# Nanobody variants against a MarR family regulator

The target was a bacterial MarR family transcriptional regulator.

Target sequence: MAVKIARIYDAKEEKGVRVLTDRVWPRGVSKEDANLDHWLKEVAPTSDLRKWFNHDPQLFGAFKEKYEKELRENDDQKEAFEELKQIVKESKQDVLLLFAAKDTEHNQAVILKDLLDNQ

Starting nanobody, numbered sequentially along the chain: EVQLVESGGGLVQPGRSLTLSCAASGFTVSDKDMGWYRQAPGKQRELVAAILFGQTEYADSVKGRFTISRDNAKNSIYLQMNSLRPEDTALYYCARILNPFTLRVHVWGQGTQVTVSS

Folding the sequences together gives this model.
């Protein structure tokens, strides 16, 4: 069993436990097409942090540090991250972390995968 | 501090109506998955009505009689209960739902008692 990440728009045929990690539902994706097992919207960066980051690759290092701090300190995000860890621990299949951002290298799912791989 | 506070419970006769209110503090309800659960004596807590993915869902036993709604300006959700039956007697809980697929609850209210009897 492995934790994988994929862009939701590109992952229609990817198999496994499908977990959406965005706070807001992706535009143009129906529930049927998404075929999600979980939506943990509270695990996502806060709206303020997401706006500050604004998809800027130059800010990704700082974004990662701020987001990891949120996951340790904000009760809502901490609870959601504990749920995500439990899903991964109990899964007999690969767990697919889905995101909507176009930048596949600089997003919250990359950070979540790194944290889950190193636990 | 995150809290949910229910109100509006009471003793009512069968066939009557009651409105439950749930005021949220410490977070905004506008983009959250929220629900009403109930626990009758000797039974497990069950989902009654929910707003999941922005859509309302209801237990079969209350469809057509109960309506969940959200008032973002008051940071509250409501449960309108019409045509009440003795079987609706229960402690009613407001809940913030963490995972809309598993219905795992993040935050519970303290509950408000609804008793339906002659």
């Amino acid at each position: 069993m492995a934790v994988k990440i994929a862009r939701i728009y590109d992952a229609k045929e990817e198999k496994g436990v499908r977990v959406l990690t965005d706070r807001v539902w992706p535009r143009g994706v129906s529930k049927e097409d998404a075929n999600l097992d979980h939506w943990l919207k509270e695990v996502a960066p806060t709206s303020d942090l997401r706006k500050w980051f604004n998809h800027d690759p130059q800010l990704f290092g700082a974004f990662k540090e701020k987001y990891e701090k949120e996951l340790r300190e904000n009760d809502d995000q901490k609870e959601a991250f504990e749920e995500l860890k439990q899903i991964v621990k109990e899964s007999k299949q690969d767990v697919l972390l889905l995101f909507a951002a176009k930048d596949t290298e600089h997003n919250q799912a990359v950070i979540l995968k790194d944290l889950l791989d190193n636990q | 501090e995150v809290q949910l506070v229910e109100s509006g419970g009471g003793l009512v006769q069968p066939g009557r109506s009651l409105t439950l209110s749930c005021a949220a503090s410490g977070f905004t309800v506008s983009d959250k998955d929220m629900g009403w659960y109930r626990q009758a004596p000797g039974k497990q807590r069950e989902l009654v009505a929910a707003i999941l993915f922005g859509q309302t869902e209801y237990a079969d036993s209350v469809k057509g009689r109960f309506t969940i709604s959200r008032d973002n300006a008051k940071n509250s959700i409501y449960l309108q209960m019409n045509s009440l039956r003795p079987e609706d007697t229960a402690l009613y809980y407001c809940a913030r739902i963490l995972n809309p697929f598993t219905l795992r609850v993040h935050v519970w209210g303290q509950g408000t008692q609804v008793t339906v009897s002659s």

Structures and outcomes alike were computed, so each verdict reflects a predicted interface and not a measured affinity.

## Leucine 98 to glutamine

Changing leucine 98 to glutamine left the mutant scoring level with its parent, the starting nanobody. In the binder's CDR3 loop, Leu98 had rested against the target's Glu42, Ala80 and Glu83, whereas glutamine hydrogen-bonded to Glu83. The polar contact may have offset the lost packing, and the parent kept leucine.

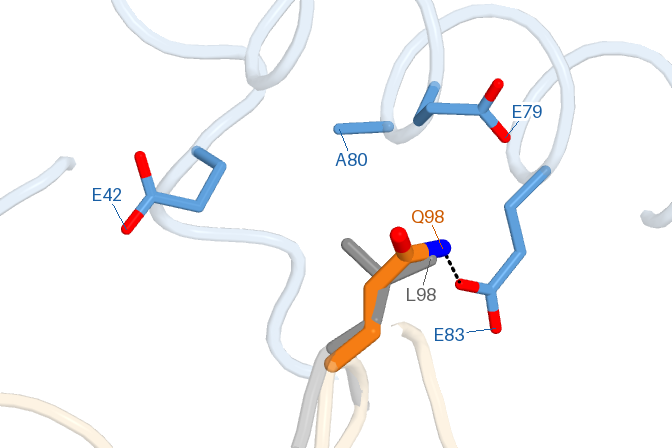
Leucine 98 to glutamine, with the old side chain gray, the new one orange, and target Glu42, Glu79, Ala80 and Glu83 blue. In every panel, a dashed line is a polar contact in that particular model; only those that persist from model to model count as bonds in the text.

## Arginine 96 to aspartate

The arginine 96 to aspartate replacement was predicted to diminish binding sharply. This CDR3 arginine had formed salt bridges with target Glu42 and Asp76, and the mutant could not be placed reliably. Putting a carboxylate beside two others probably turned attraction into repulsion.

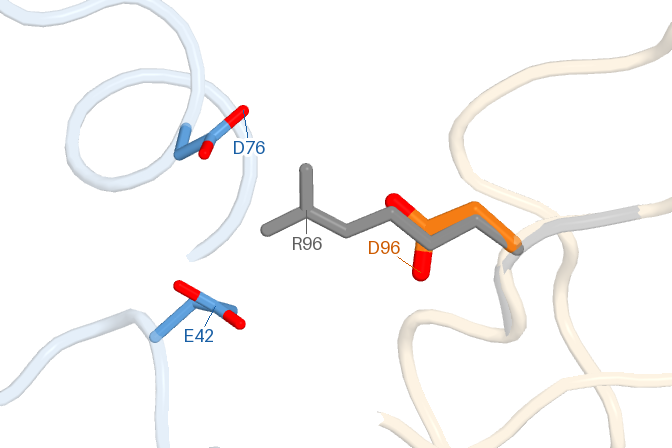
Arginine 96 to aspartate, overlaid on the parent's pose, with target Glu42 and Asp76.

## Asparagine 99 to serine

The asparagine 99 to serine mutant scored far below the parent. Asn99, in CDR3, had hydrogen-bonded to target His38 and lain against Leu40. No dependable pose emerged with serine, which can also form hydrogen bonds but may have been too short to reach the same partners.

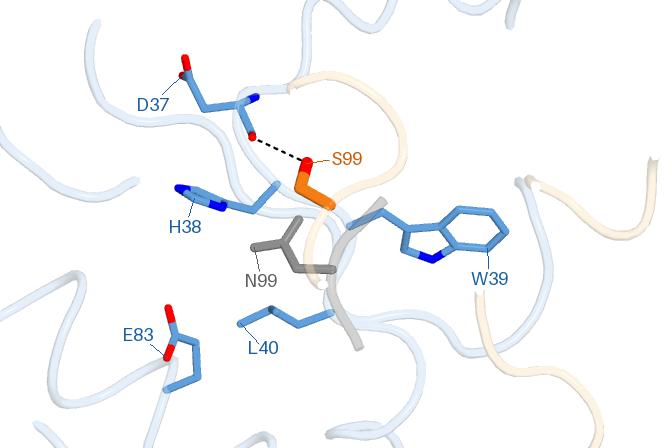
Asparagine 99 to serine, with target Asp37, His38, Trp39, Leu40 and Glu83.

## Aspartate 31 to glutamate and arginine 104 to valine

Together, aspartate 31 to glutamate and arginine 104 to valine underperformed in silico. Asp31 in CDR1 had made a backbone hydrogen bond to target Lys41, while Arg104 in CDR3 had paired with target Glu79 and Glu83. Losing those salt bridges was a plausible cost, but the mutant's pose was uncertain and neither replacement was tested alone.

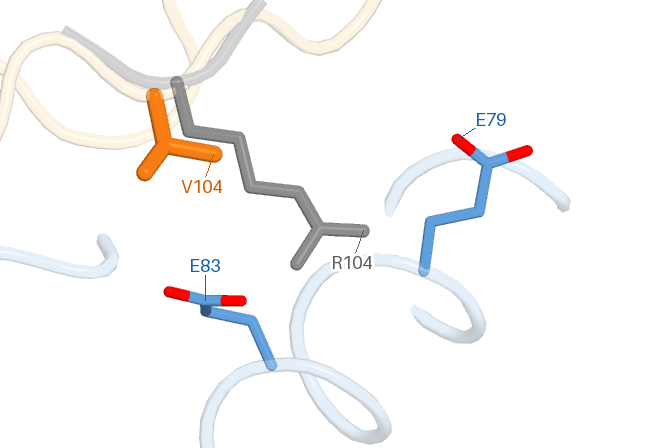
Arginine 104 to valine, with target Glu79 and Glu83.

## Lysine 32 to proline and aspartate 33 to asparagine

Combining lysine 32 to proline with aspartate 33 to asparagine was predicted to diminish binding greatly. In CDR1, Lys32 had touched target Glu42, and Asp33 had formed a salt bridge with target Lys41. The mutant had no reliable pose. Proline restricts the backbone and asparagine lacks aspartate's charge, so either could have been responsible.

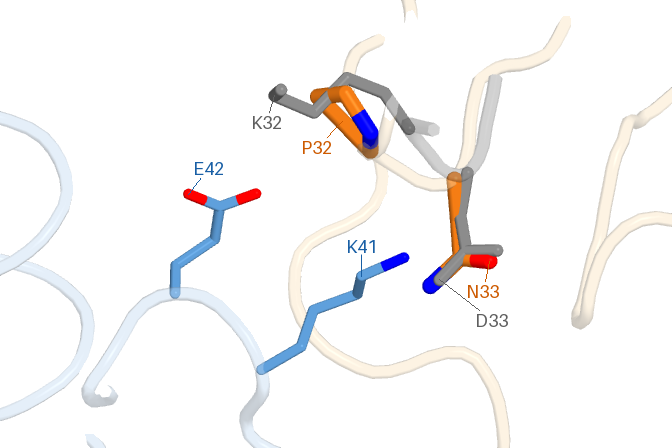
Lysine 32 to proline and aspartate 33 to asparagine, with target Lys41 and Glu42.

## Proline 100 to phenylalanine

Proline 100 to phenylalanine scored below the parent. The CDR3 proline had sat against target Trp39, and the mutant's placement was unclear. Proline offers a compact surface to an aromatic ring while stiffening its own loop, and the bulkier phenylalanine may have served neither role.

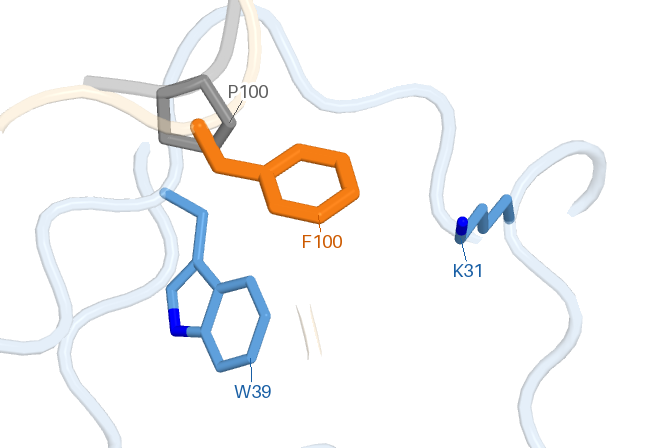
Proline 100 to phenylalanine, with target Lys31 and Trp39.

## Phenylalanine 101 to leucine

In silico, the phenylalanine 101 to leucine mutant underperformed. Phe101 in CDR3 had covered a target loop comprising Leu36, Asp37, His38 and Trp39. Leucine gave no trustworthy pose, which suggested that hydrophobic character alone was not enough at this position.

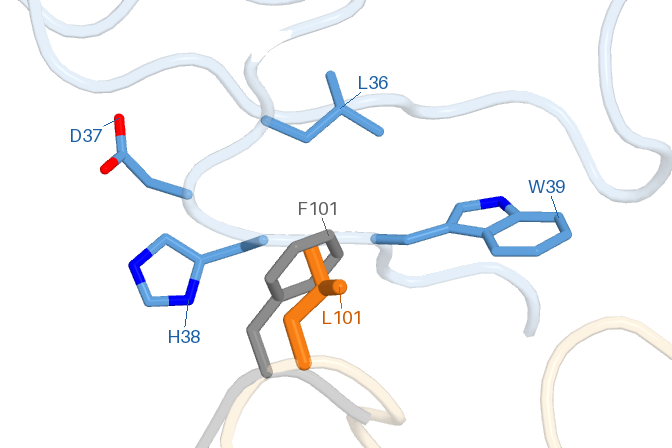
Phenylalanine 101 to leucine, with target Leu36 through Trp39.

## Aspartate 33 to proline and phenylalanine 53 to isoleucine

A mutant carrying aspartate 33 to proline and phenylalanine 53 to isoleucine scored far below the parent. It lacked both the charged partner of target Lys41 and the CDR2 ring that had contacted target Trp25, Lys31 and Trp39. Its pose was unresolved, and the two effects could not be separated.

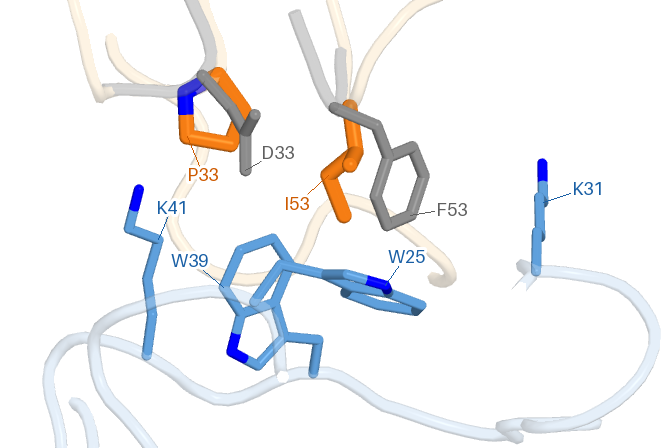
Aspartate 33 to proline and phenylalanine 53 to isoleucine, with target Trp25, Lys31, Trp39 and Lys41.

## Lysine 32 to tyrosine and proline 100 to asparagine

Lysine 32 to tyrosine, paired with proline 100 to asparagine, underperformed heavily in silico. The original residues had touched target Glu42 and Trp39, respectively, and the new contacts could not be assigned. Removing a positive charge near an acid, loosening CDR3, or both might have explained the drop.

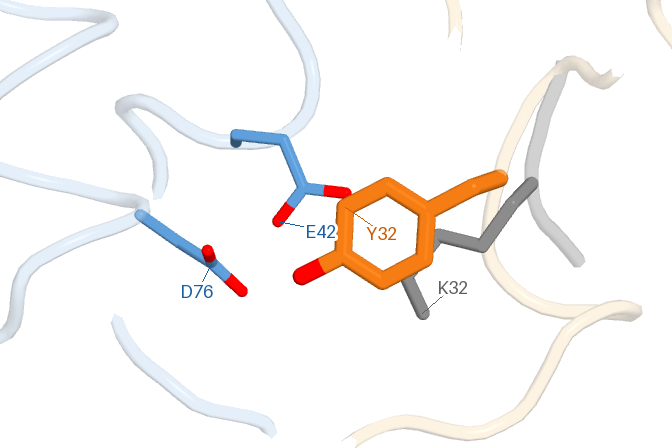
Lysine 32 to tyrosine, overlaid on the parent's pose, with target Glu42 and Asp76.

## Phenylalanine 101 to isoleucine

The phenylalanine 101 to isoleucine replacement was predicted to boost binding, and this mutant became the parent. Isoleucine met the same target residues, Leu36 through Trp39, so the contacts alone did not explain the gain. Since its isomer leucine had done poorly, shape probably mattered: isoleucine branches nearer the backbone and may have fitted this loop more snugly.

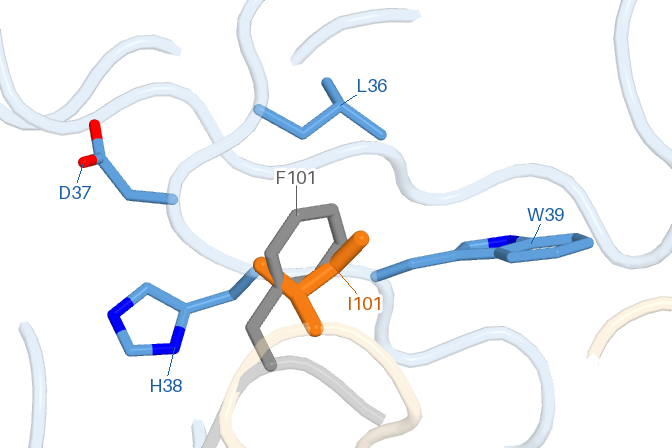
Phenylalanine 101 to isoleucine, with target Leu36 through Trp39.

## Aspartate 31 to glycine and leucine 98 to valine

Aspartate 31 to glycine with leucine 98 to valine scored far below the new parent. There, Asp31 had only grazed target Lys41, while Leu98 had leaned on target Ala80 and Glu83. The mutant could not be positioned with confidence. A more flexible CDR1 or a shorter reach from position 98 could have contributed.

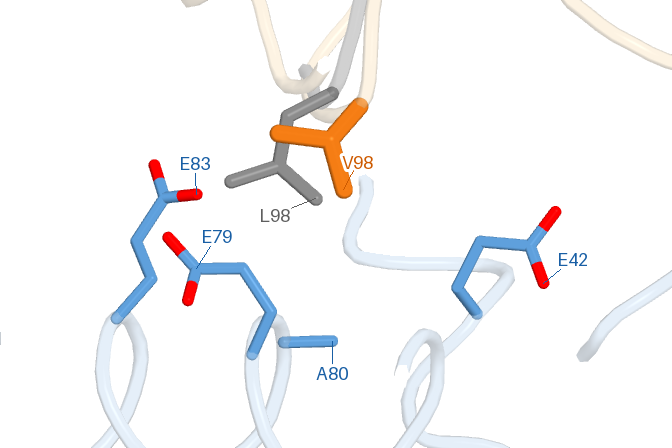
Leucine 98 to valine, with target Glu42, Glu79, Ala80 and Glu83.

## Leucine 98 to glutamine and histidine 106 to arginine

Together, leucine 98 to glutamine and histidine 106 to arginine far outperformed the parent in silico, and both were carried forward. Gln98 exchanged packing against target Ala80 and Glu83 for contact with Glu79 and a hydrogen bond to Glu83. In CDR3, Arg106 kept histidine's contact with target Glu79 and added a salt bridge to Asp76. Elsewhere, binder Phe53 lost touch with target Trp25.

Glutamine alone had made little difference in the starting design, so arginine was the likelier source of the gain. Its long, positively charged side chain seemed well matched to this acidic helix, although the replacements may have cooperated.

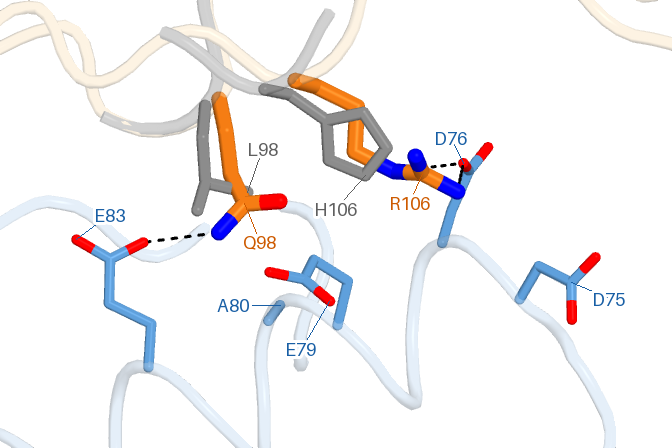
Leucine 98 to glutamine and histidine 106 to arginine, with target Asp75, Asp76, Glu79, Ala80 and Glu83.

## Glutamine 55 to glycine

The glutamine 55 to glycine mutant scored above the parent and took its place. Neither residue at this CDR2 position made a lasting contact with the target, but nearby binder Phe53 regained its packing against target Trp25. The benefit was probably indirect, with glycine's backbone freedom perhaps letting the loop seat that ring better.

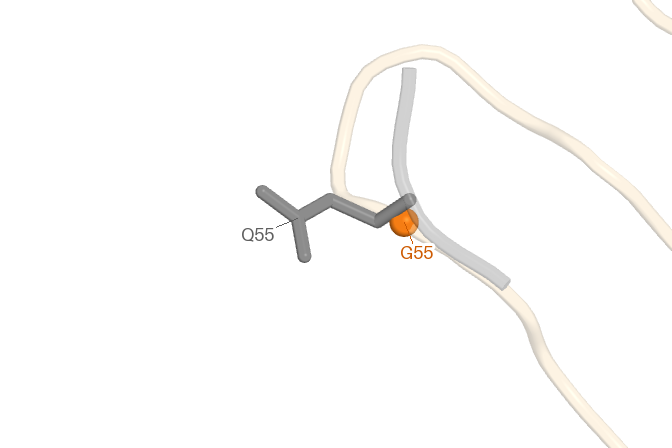
Glutamine 55 to glycine, with no target residue close enough to be drawn.

## Isoleucine 101 to lysine

Changing isoleucine 101 to lysine was predicted to diminish binding severely. Isoleucine had lain along target Leu36 through Trp39, whereas lysine yielded no convincing pose. Despite target Asp37, this patch apparently favored nonpolar packing, perhaps because partly burying a charge costs it favorable interactions with water.

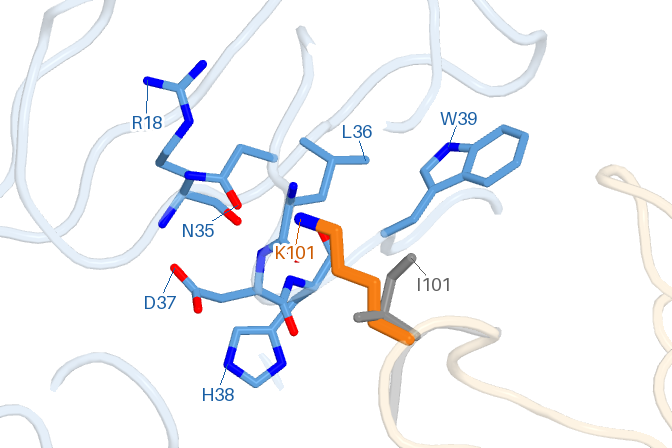
Isoleucine 101 to lysine, overlaid on the parent's pose, with target Arg18 and Asn35 through Trp39.

## Asparagine 99 to aspartate and isoleucine 101 to valine

Asparagine 99 to aspartate plus isoleucine 101 to valine underperformed in silico. Asp99 preserved the hydrogen bonds to target His38 and the Trp39 backbone, but lost the one Asn99 had made to Glu83 and placed a negative charge near that acid. Valine retained isoleucine's partners, and binder Arg104 gained a salt bridge to target Glu83. Repulsion at position 99 was a reasonable explanation, though the smaller valine could have shared the blame.

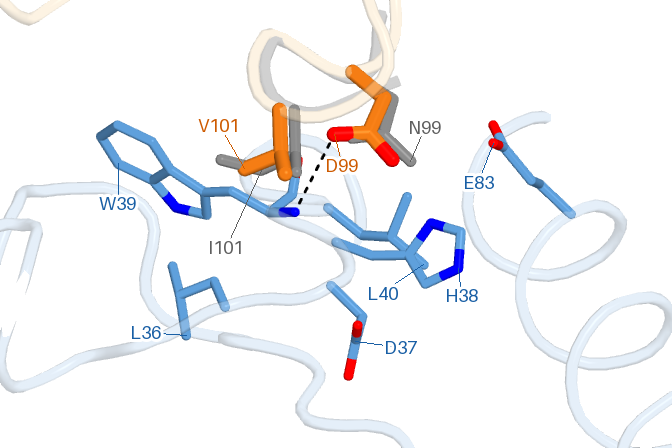
Asparagine 99 to aspartate and isoleucine 101 to valine, with target Leu36 through Leu40 and Glu83.

## Arginine 106 to glutamine

Arginine 106 to glutamine scored far below the parent. Glutamine hydrogen-bonded to target Asp76 and Glu79 but could not reproduce the salt bridge to Asp76. Binder Lys32 picked up a bridge to that aspartate, while binder Arg96 lost its own to target Glu42. Neutral hydrogen bonds thus appeared to be a poor substitute for arginine's charge.

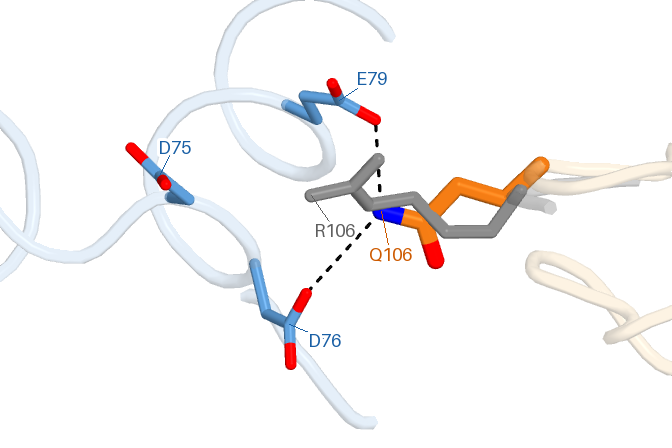
Arginine 106 to glutamine, with target Asp75, Asp76 and Glu79.

## Arginine 104 to asparagine

The arginine 104 to asparagine replacement left predicted binding essentially unchanged and was not kept. In this parent, Arg104 had simply rested on target Glu83, without its earlier salt bridges. Asparagine maintained that contact and added a hydrogen bond, suggesting that the charge was dispensable in this setting.

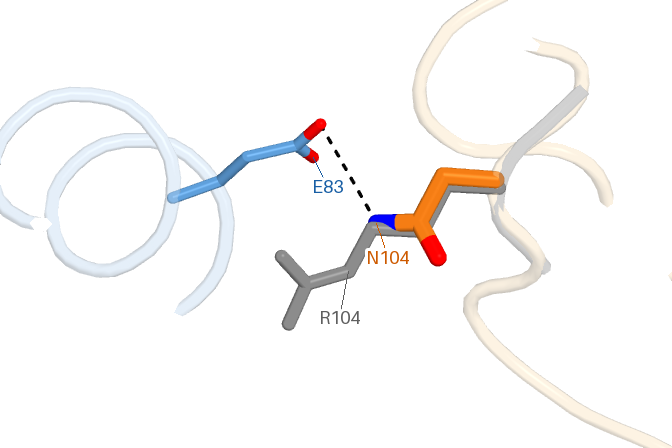
Arginine 104 to asparagine, with target Glu83.

## Isoleucine 101 to phenylalanine and arginine 106 to lysine

In silico, isoleucine 101 to phenylalanine with arginine 106 to lysine underperformed by a wide margin. The parent's residues had engaged target Leu36 through Trp39, Asp76 and Glu79, but the mutant's pose was uncertain. Phenylalanine had already scored below isoleucine, and lysine may have lacked arginine's reach and hydrogen-bonding geometry, though its share was not isolated.

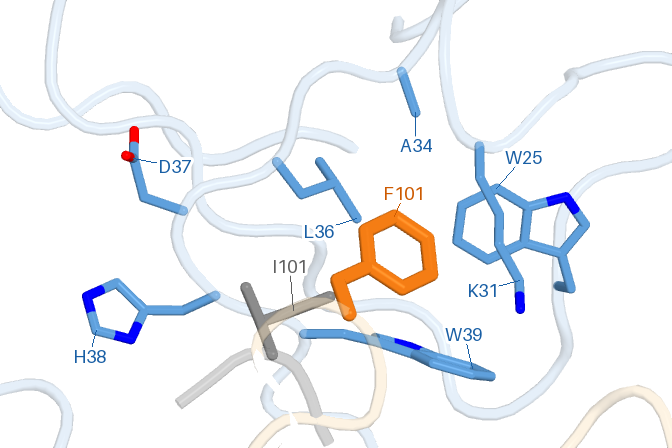
Isoleucine 101 to phenylalanine, with target Trp25, Lys31, Ala34 and Leu36 through Trp39.

## Aspartate 33 to serine

Aspartate 33 to serine was predicted to diminish binding strongly. The salt bridge to target Lys41 gave way to a glancing contact, although binder Lys32 gained packing against target Glu42. This single replacement pointed to the importance of that charge pair, consistent with both earlier double mutants that had removed Asp33.

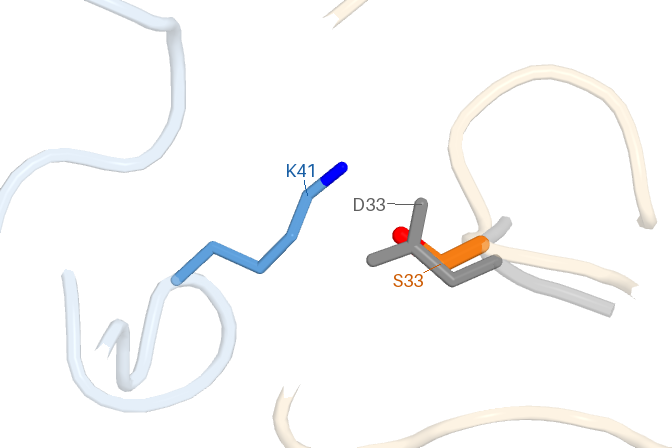
Aspartate 33 to serine, with target Lys41.

## The resulting design and the target's preferences

The best design overall scored far above the start and had a confidently predicted interface. It carried glutamine 55 to glycine, leucine 98 to glutamine, phenylalanine 101 to isoleucine and histidine 106 to arginine.

Final sequence: EVQLVESGGGLVQPGRSLTLSCAASGFTVSDKDMGWYRQAPGKQRELVAAILFGGTEYADSVKGRFTISRDNAKNSIYLQMNSLRPEDTALYYCARIQNPITLRVRVWGQGTQVTVSS

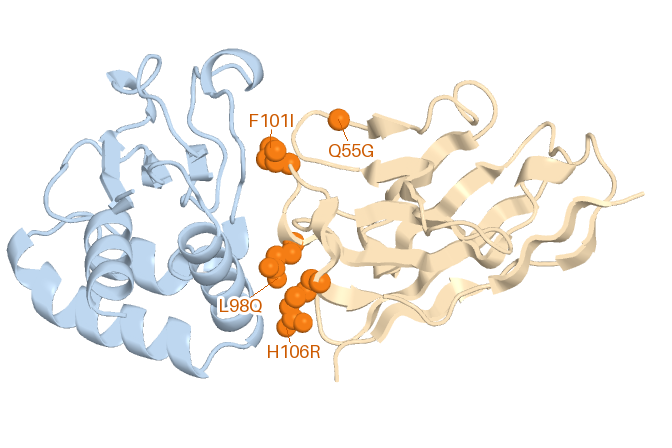
The final complex, with the target pale blue, the binder pale orange and side chains that differ from the start as orange spheres.

The predictions favored complementary charges at particular sites: binder arginines at 96 and 106 facing the target's acidic Glu42, Asp76 and Glu79 region, and aspartate at 33 facing target Lys41. Binder Lys32 and Glu57 also formed salt bridges, with target Glu42 and Lys31 respectively, although neither was tested alone.

Along the target loop from Leu36 to Leu40, the models preferred a neutral asparagine at binder position 99, a compact proline at 100 and a nonpolar isoleucine at 101. Binder Phe53 met target Trp25 and Trp39, possibly helped by glycine at 55. Positions 98 and 104 each accepted an amide that hydrogen-bonded to target Glu83.

The predictions argued against reversing the charge at 96, removing it at 33 or 106, shortening Asn99, enlarging Pro100, and placing leucine or lysine at 101.